Designing a minibinder against mouse angiopoietin-4

The binder covers a surface made mostly of loops, with short helical stretches, on the fibrinogen C-terminal domain of mouse angiopoietin-4. One part of this surface is rich in cysteine and methionine, while another presents aromatic and basic side chains alongside exposed backbone. Two helices of the 64-residue minibinder lie across it.

Target sequence: KTPKPVFQDCAEIKRSGVNTSGVYTIYETNMTKPLKVFCDMETDGGGWTLIQHREDGSVNFQRTWEEYKEGFGNVAREHWLGNEAVHRLTSRTAYLLRVELHDWEGRQTSIQYENFQLGSERQRYSLSVNDSSSSAGRKNSLAPQGTKFSTKDMDNDNCMCKCAQMLSGGWWFDACGLSNLNGIYYSVHQHLHKINGIRWHYFRGPSYSLHGTRMMLRPMG

Starting binder sequence: MKKFDPNDPRSFFQDLFDRFEREYDRLEAEGDEEGIEELGERFEREMKELAREFNRKVRELLRQ

Predicted structure:
């Protein structure tokens, strides 16, 4: 009699012999309930658990702290997985973060960060990555080490302008930083000169709003 | 934007973003990766300086 498998992330599902990208259920031991995630089983050897996806503007990313904590959207399409789930996933072992960016001219790029981790809610889901080992080298658009997460209703930055309200969405804003992948989704006809759009300085600069993004995790090693 | 409005920070920061986007486009067209890296460092510094100026103007209004 074989017990039912319980998988803690998409990498475990991949190792079990599953090679089809799609929606799966994971059970991280520190979570109170099972979690649906999108698994990319094809990119760079597969086993990636998606935590963020933008593609068409179907989901509103101007959300509250509680919504960014718990997650929102549709895991098969646009979504934010939830800061609490990501904190719990990244607390047990070291993870790679892969960021994929697409512009409106058919260009794309990817950046990987080692030792990606989010702090607890008490630590305001502060960001930790090993900048010296990222695929972007010193050109880090994500955020400085230790930057706290902010939303429209929970301001943890150092600007009285309130970065999350000014630039929209929830993100690791300092004052206010070089990126925001959770900004307003603008169409191909409206994507230029949008400081509150989907931005990554080292890909298309500070006010070009991108066509698509994905953020995803895989254990190191 | 010439008149300071603490409830419209986007207008206060818009010129900075637009100027740096134009410079980014020029450097990318030239293939100047080192210039793009330097531009990002400069953008961070100028953004922080502009944020400090925003804070000063808010504090000035509160003293009235």
């Amino acid at each position: 009699k074989t017990p039912k498998p319980v998988f803690q992330d998409c990498a475990e599902i991949k190792r079990s012999g599953v090679n089809t990208s799609g929606v799966y259920t994971i059970y991280e031991t520190n979570m109170t309930k099972p979690l649906k995630v999108f698994c990319d089983m094809e990119t760079d050897g597969g086993g990636w658990t998606l935590i963020q996806h933008r593609e068409d503007g179907s989901v509103n990313f101007q959300r509250t702290w509680e919504e960014y904590k718990e997650g929102f959207g549709n895991v098969a399409r646009e979504h934010w997985l939830g800061n609490e789930a990501v904190h719990r996933l990244t607390s047990r072992t070291a993870y790679l973060l892969r960021v994929e960016l697409h512009d409106w001219e058919g260009r794309q790029t990817s950046i990987q960060y080692e030792n990606f981790q989010l702090g607890s809610e008490r630590q305001r889901y502060s960001l930790s990555v090993n900048d010296s080992s990222s695929s972007a080298g010193r050109k880090n658009s994500l955020a400085p080490q230790g930057t706290k997460f902010s939303t429209k209703d929970m301001d943890n930055d150092n600007c009285m302008c309130k970065c999350a309200q000014m630039l929209s969405g929830g993100w690791w804003f300092d004052a206010c930083g070089l990126s925001n992948l959770n900004g307003i989704y603008y169409s191909v006809h409206q994507h230029l000169h949008k400081i509150n759009g989907i931005r990554w300085h080292y890909f298309r600069g500070p006010s070009y709003s991108l066509h698509g993004t994905r953020m995803m995790l895989r254990p190191m090693g | 934007m010439k008149k300071f409005d603490p409830n419209d920070p986007r207008s206060f920061f818009q010129d900075l973003f637009d100027r740096f986007e134009r410079e980014y486009d020029r450097l990318e067209a030239e293939g100047d990766e080192e210039g793009i890296e330097e531009l990002g460092e400069r953008f961070e510094r100028e953004m922080k300086e502009l944020a400090r100026e925003f804070n000063r103007k808010v504090r000035e209004l509160l003293r009235q």

At the start, the binder's first helix runs from target C161 and M166, past I195 and P206, to R204. Its second helix returns from target R138, over L178 and C176, to M160. All structures and binding outcomes here are computed rather than measured. Each candidate is built from the best design so far, the incumbent, and compared with it.

1. Carrying E28M, the binder is predicted to be essentially unchanged in binding. In the first helix, E28 forms salt bridges with target R107 and R204, whereas the uncharged methionine only grazes target F203. New links elsewhere, including a salt bridge from binder E37 to target K139, may offset the loss. The starting design remains the incumbent.

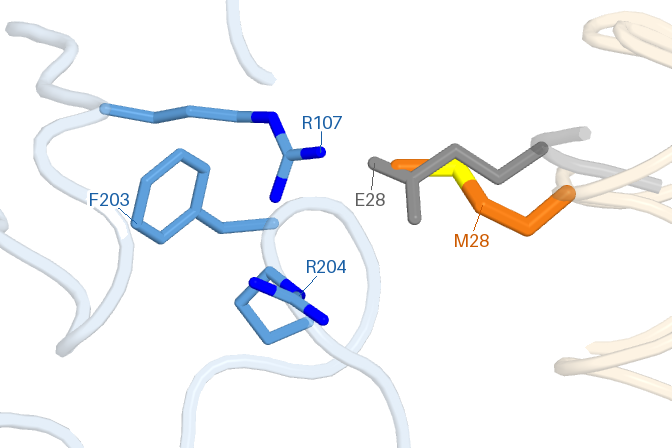
Binder substitution E28M is shown with the old side chain in gray, the new one in orange, and target R107, F203 and R204 in blue. Only one of the repeated predictions is pictured each time, with dashes for its possible hydrogen bonds; some don't hold up in repeat predictions, and the text doesn't count them.

2. The predicted outcome for P9F is a loss of binding strength. Early in the first helix, the compact proline rests against target C161 and M166. Phenylalanine keeps M166 but leaves C161 for K162 and Q165. Farther away, binder F43 loses target L178 and H201, and binder E28 loses its salt bridge to R204, suggesting that the larger ring shifts how the binder sits. P9 stays.

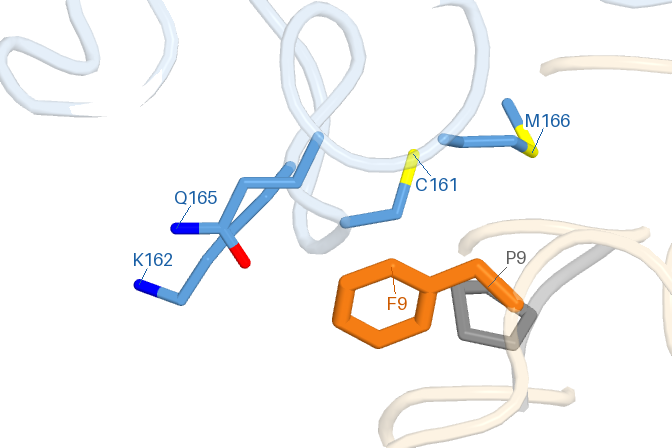
Binder substitution P9F is shown beside target C161, K162, Q165 and M166.

3. Together, Y24W and E37D appear inconsequential for predicted binding. Tryptophan moves the hydrogen bond at position 24 from the backbone of target F203 to that of H201 and covers more of the surrounding surface. In the second helix, the shorter aspartate still touches target K139 but gives up the salt bridge to R138. The effects may cancel, or both may be small. Neither substitution is kept.

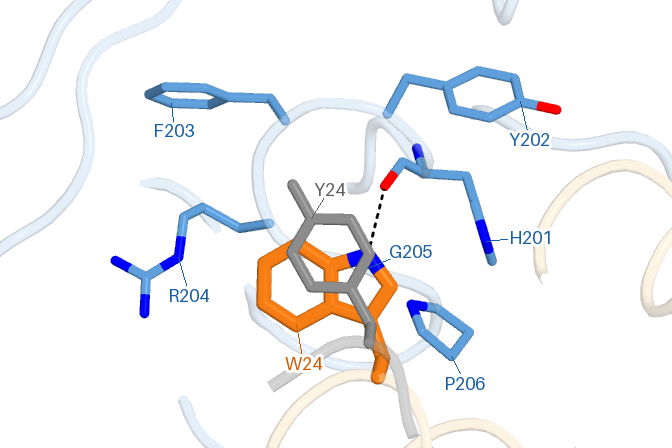
Binder substitution Y24W is shown with the target stretch from H201 to P206.

4. With E28Q, the modelled complex appears about as stable as the incumbent's. Glutamine resembles glutamate in size but lacks its charge, and the salt bridges to target R107 and R204 fade to glancing contacts. Taken with E28M, this suggests that the bridges add little net stability, as is common for charges exposed to water. The incumbent stands.

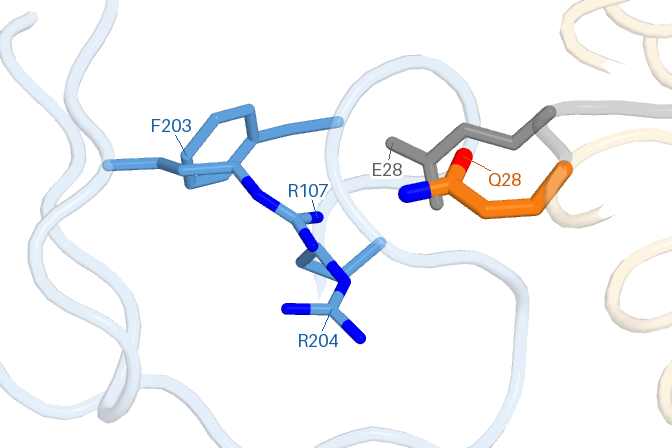
Binder substitution E28Q is shown near target R107, F203 and R204.

5. The candidate combining E21Q and G40V is predicted to bind the target better. In the first helix, E21 touches target P206 and hydrogen-bonds to the backbone of S207. Glutamine, whose amide can both donate and accept hydrogen bonds, engages the backbones of R204, S207 and Y208 as well as the S207 side chain. In the second helix, valine fills space against target L178, H201 and Y202, which glycine scarcely reaches. Either change could explain the gain, and both pass into the new incumbent.

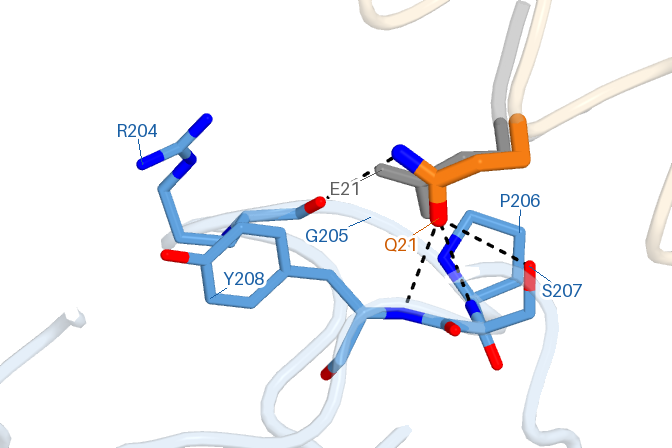
Binder substitution E21Q is shown with target R204, G205, P206, S207 and Y208.

6. Carrying P9W, the binder is impaired in predicted binding. Tryptophan retains proline's contacts with target C161 and M166 and adds K162 and Q165, but binder Q21 loses its hydrogen bond to the target S207 side chain. As with phenylalanine, a bulky ring seems to suit this position poorly, even though it reaches more of the target. The substitution is dropped.

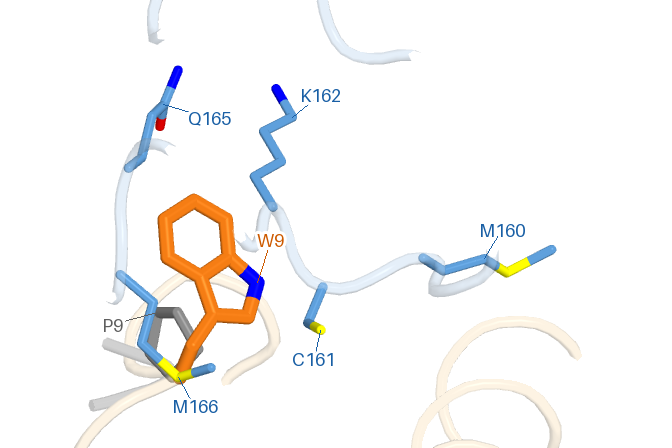
Binder substitution P9W is shown among target M160, C161, K162, Q165 and M166.

7. For F17S, the computed binding outcome is a loss. From the middle of the first helix, phenylalanine lies against target I195 and P206, nonpolar partners well matched to its ring. The small, polar serine hardly reaches them. Lost hydrophobic packing is the likely cause, and a new salt bridge from binder K48 to target D174 does not rescue the candidate. F17 is retained.

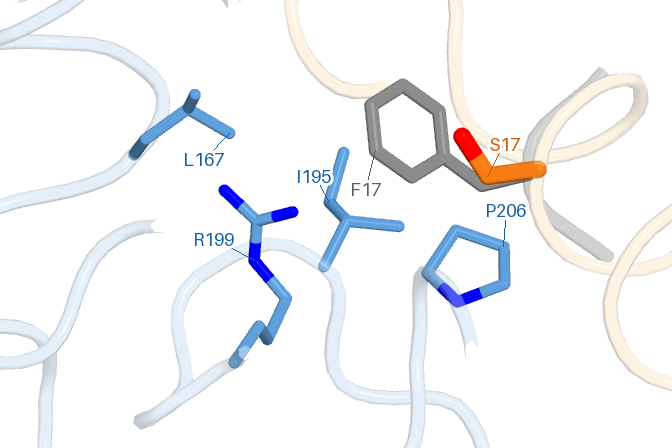
Binder substitution F17S is shown with target L167, I195, R199 and P206.

8. Y24F appears beneficial to predicted binding. Removing the hydroxyl ends the hydrogen bonds to the backbones of target Y202 and F203, but the ring now nestles against those residues while keeping R204 and G205. Binder A51 also regains a contact with target C159 that was lost in candidate 5. Perhaps the hydroxyl's bonds do not repay the cost of taking it out of water in this setting. F24 joins the incumbent.

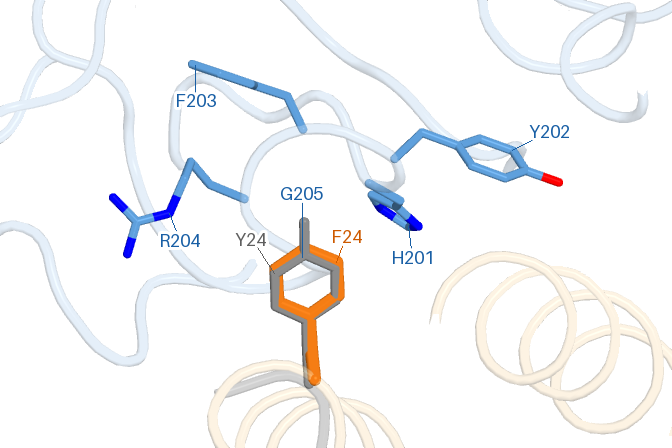
Binder substitution Y24F is shown beside target H201, Y202, F203, R204 and G205.

9. The E41Y candidate is expected to bind about as well as the incumbent. Glutamate and tyrosine alike only brush target Y202 from this second-helix position, so the ring finds no substantial new surface to cover. A few contacts appear elsewhere without changing the outcome, and E41 stays.

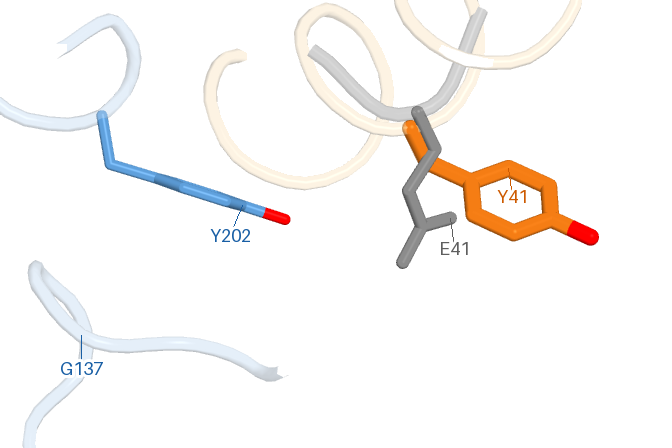
Binder substitution E41Y is shown near target G137 and Y202.

10. With F24Y and V40T, the modelled complex appears as stable as the incumbent's. The restored hydroxyl bonds to the backbones of target H201, Y202 and F203. Threonine, similar in shape to valine, keeps the contacts with target L178, H201 and Y202 and adds a hydrogen bond to H201. Since tyrosine is less favorable alongside V40, threonine may compensate, directly or through the new bonds from binder Q14 and D18 to target H193. The incumbent keeps F24 and V40.

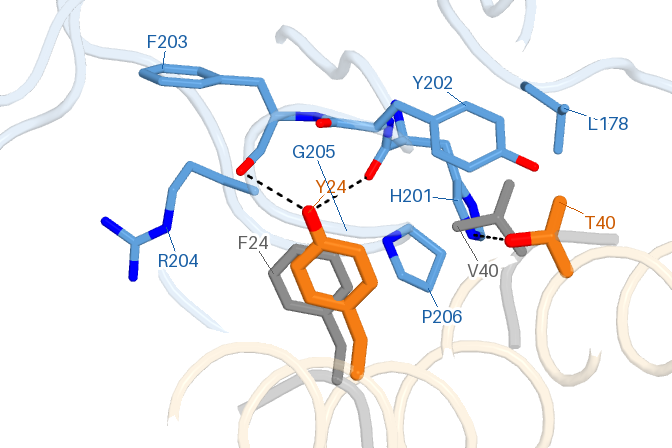
Binder substitutions F24Y and V40T are shown with target L178 and the stretch from H201 to P206.

11. Carrying M47E, the binder is improved in predicted binding. In the incumbent, this second-helix methionine leans on target A175. Glutamate contacts both A175 and C176 and hydrogen-bonds to the backbones of C176 and G177. A carboxylate is a good acceptor for backbone NH groups, which plausibly explains why a charge suits this seemingly nonpolar loop. Binder R10 also gains a hydrogen bond to the backbone of target M166. E47 is carried forward.

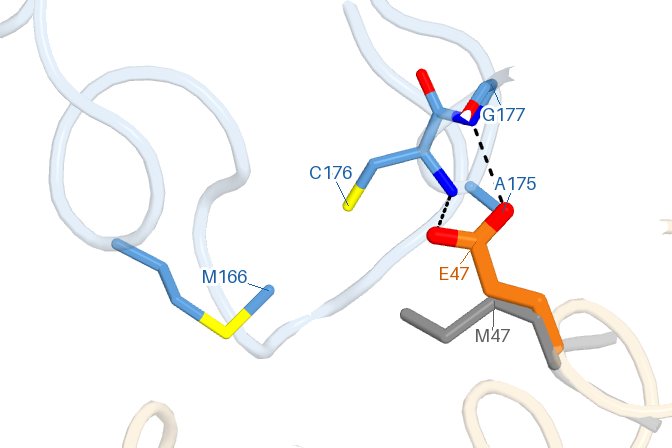
Binder substitution M47E is shown with target M166, A175, C176 and G177.

12. The predicted binding outcome for V40A with E47F is a wash. Alanine still reaches target L178, H201 and Y202. Phenylalanine forfeits glutamate's backbone hydrogen bonds but keeps target A175 and C176 and extends to C161 and M166. Nonpolar packing may therefore stand in for the polar bonds, although the paired change leaves each contribution uncertain. Neither substitution is adopted.

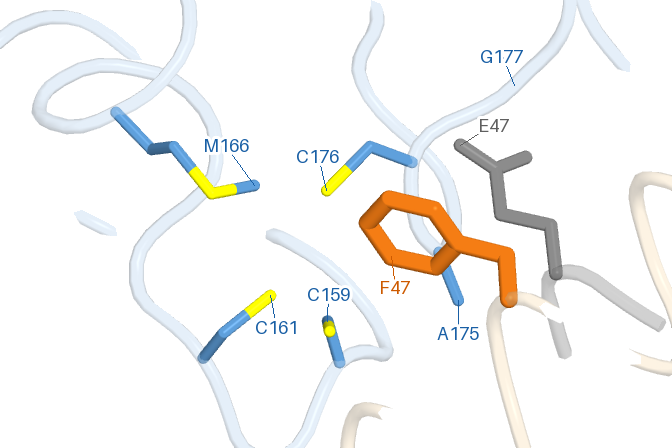
Binder substitution E47F is shown among target C159, C161, M166, A175, C176 and G177.

13. Together, P9D and R10Q appear detrimental to predicted binding. Aspartate keeps target C161 and M166 and adds a hydrogen bond to the backbone of K162. Glutamine preserves arginine's bond to the target M166 backbone and its contact with I195. The contacts do not explain the loss. The other substitutions at position 9 cast suspicion on removing proline, but R10Q may contribute. Both are discarded.

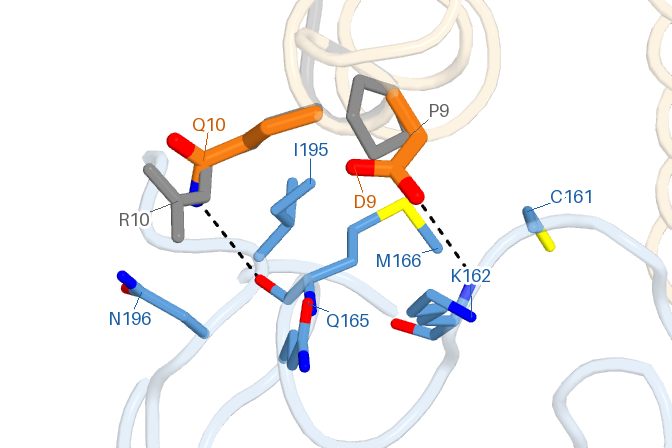
Binder substitutions P9D and R10Q are shown with target C161, K162, Q165, M166, I195 and N196.

14. The candidate with K48H and F54V is predicted to bind about the same as the incumbent. In the second helix, histidine replaces lysine's salt bridge to target D174 with a hydrogen bond and also touches A175. Valine maintains phenylalanine's contacts with target M160 and C161 and adds C159. Each position thus keeps its partners, which may explain the tolerance despite rearranged contacts along the first helix. The incumbent is unchanged.

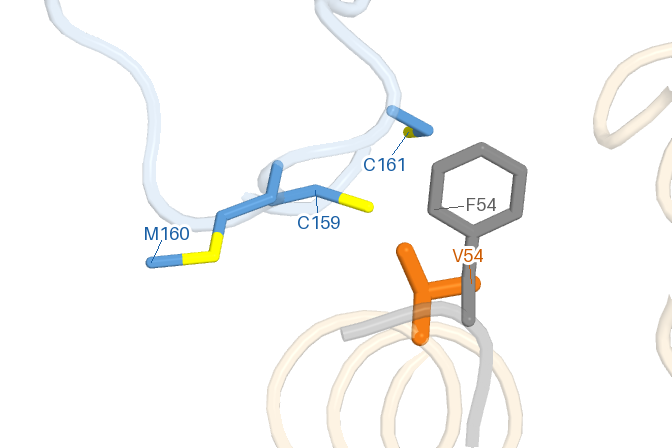
Binder substitution F54V is shown beside target C159, M160 and C161.

15. With R10I, the modelled complex appears about as stable as the incumbent's. Isoleucine preserves the contact with target I195, but its hydrocarbon side chain cannot reproduce arginine's hydrogen bond to the M166 backbone. That bond and the positive charge therefore seem dispensable. The substitution is not kept.

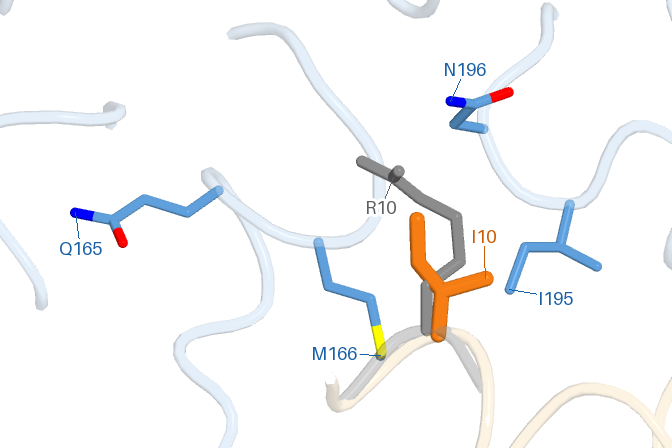
Binder substitution R10I is shown with target Q165, M166, I195 and N196.

The best design overall is candidate 11, which carries E21Q, Y24F, G40V and M47E. It is predicted to bind far better than the starting design, and its interface is modelled with confidence.

Final binder sequence: MKKFDPNDPRSFFQDLFDRFQREFDRLEAEGDEEGIEELVERFEREEKELAREFNRKVRELLRQ

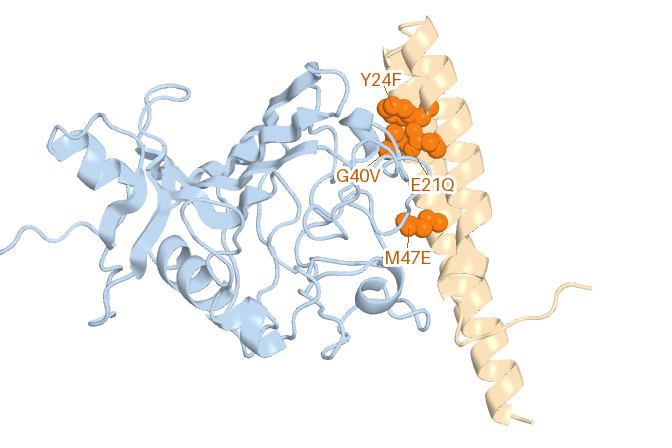
The final complex is shown with the target in pale blue, the binder in pale orange, and binder Q21, F24, V40 and E47 as orange spheres.

Against this target, the predictions favor a nonpolar contact surface combined with polar groups that meet exposed backbone. On the first helix, they favor proline at 9, a large hydrophobic side chain at 17 against target I195 and P206, and phenylalanine at 24 against target H201 to G205. Glutamine at 21, bonding to the target backbone around S207, is favored jointly with a small side chain such as valine at 40, which meets target L178, H201 and Y202. Tyrosine at 24 does comparably well when paired with threonine at 40. At 47, glutamate facing the backbone of target C176 and G177 is preferred to methionine, with phenylalanine an alternative when accompanied by A40. Binder F13, F43 and V58 supply further nonpolar contacts, though their importance is untested.

The predictions leave more latitude at binder positions 10, 28 and 41, and tolerate the paired changes involving 37, 48 and 54. They argue against bulky aromatic rings at 9, the combination of D9 and Q10, and a small polar residue at 17.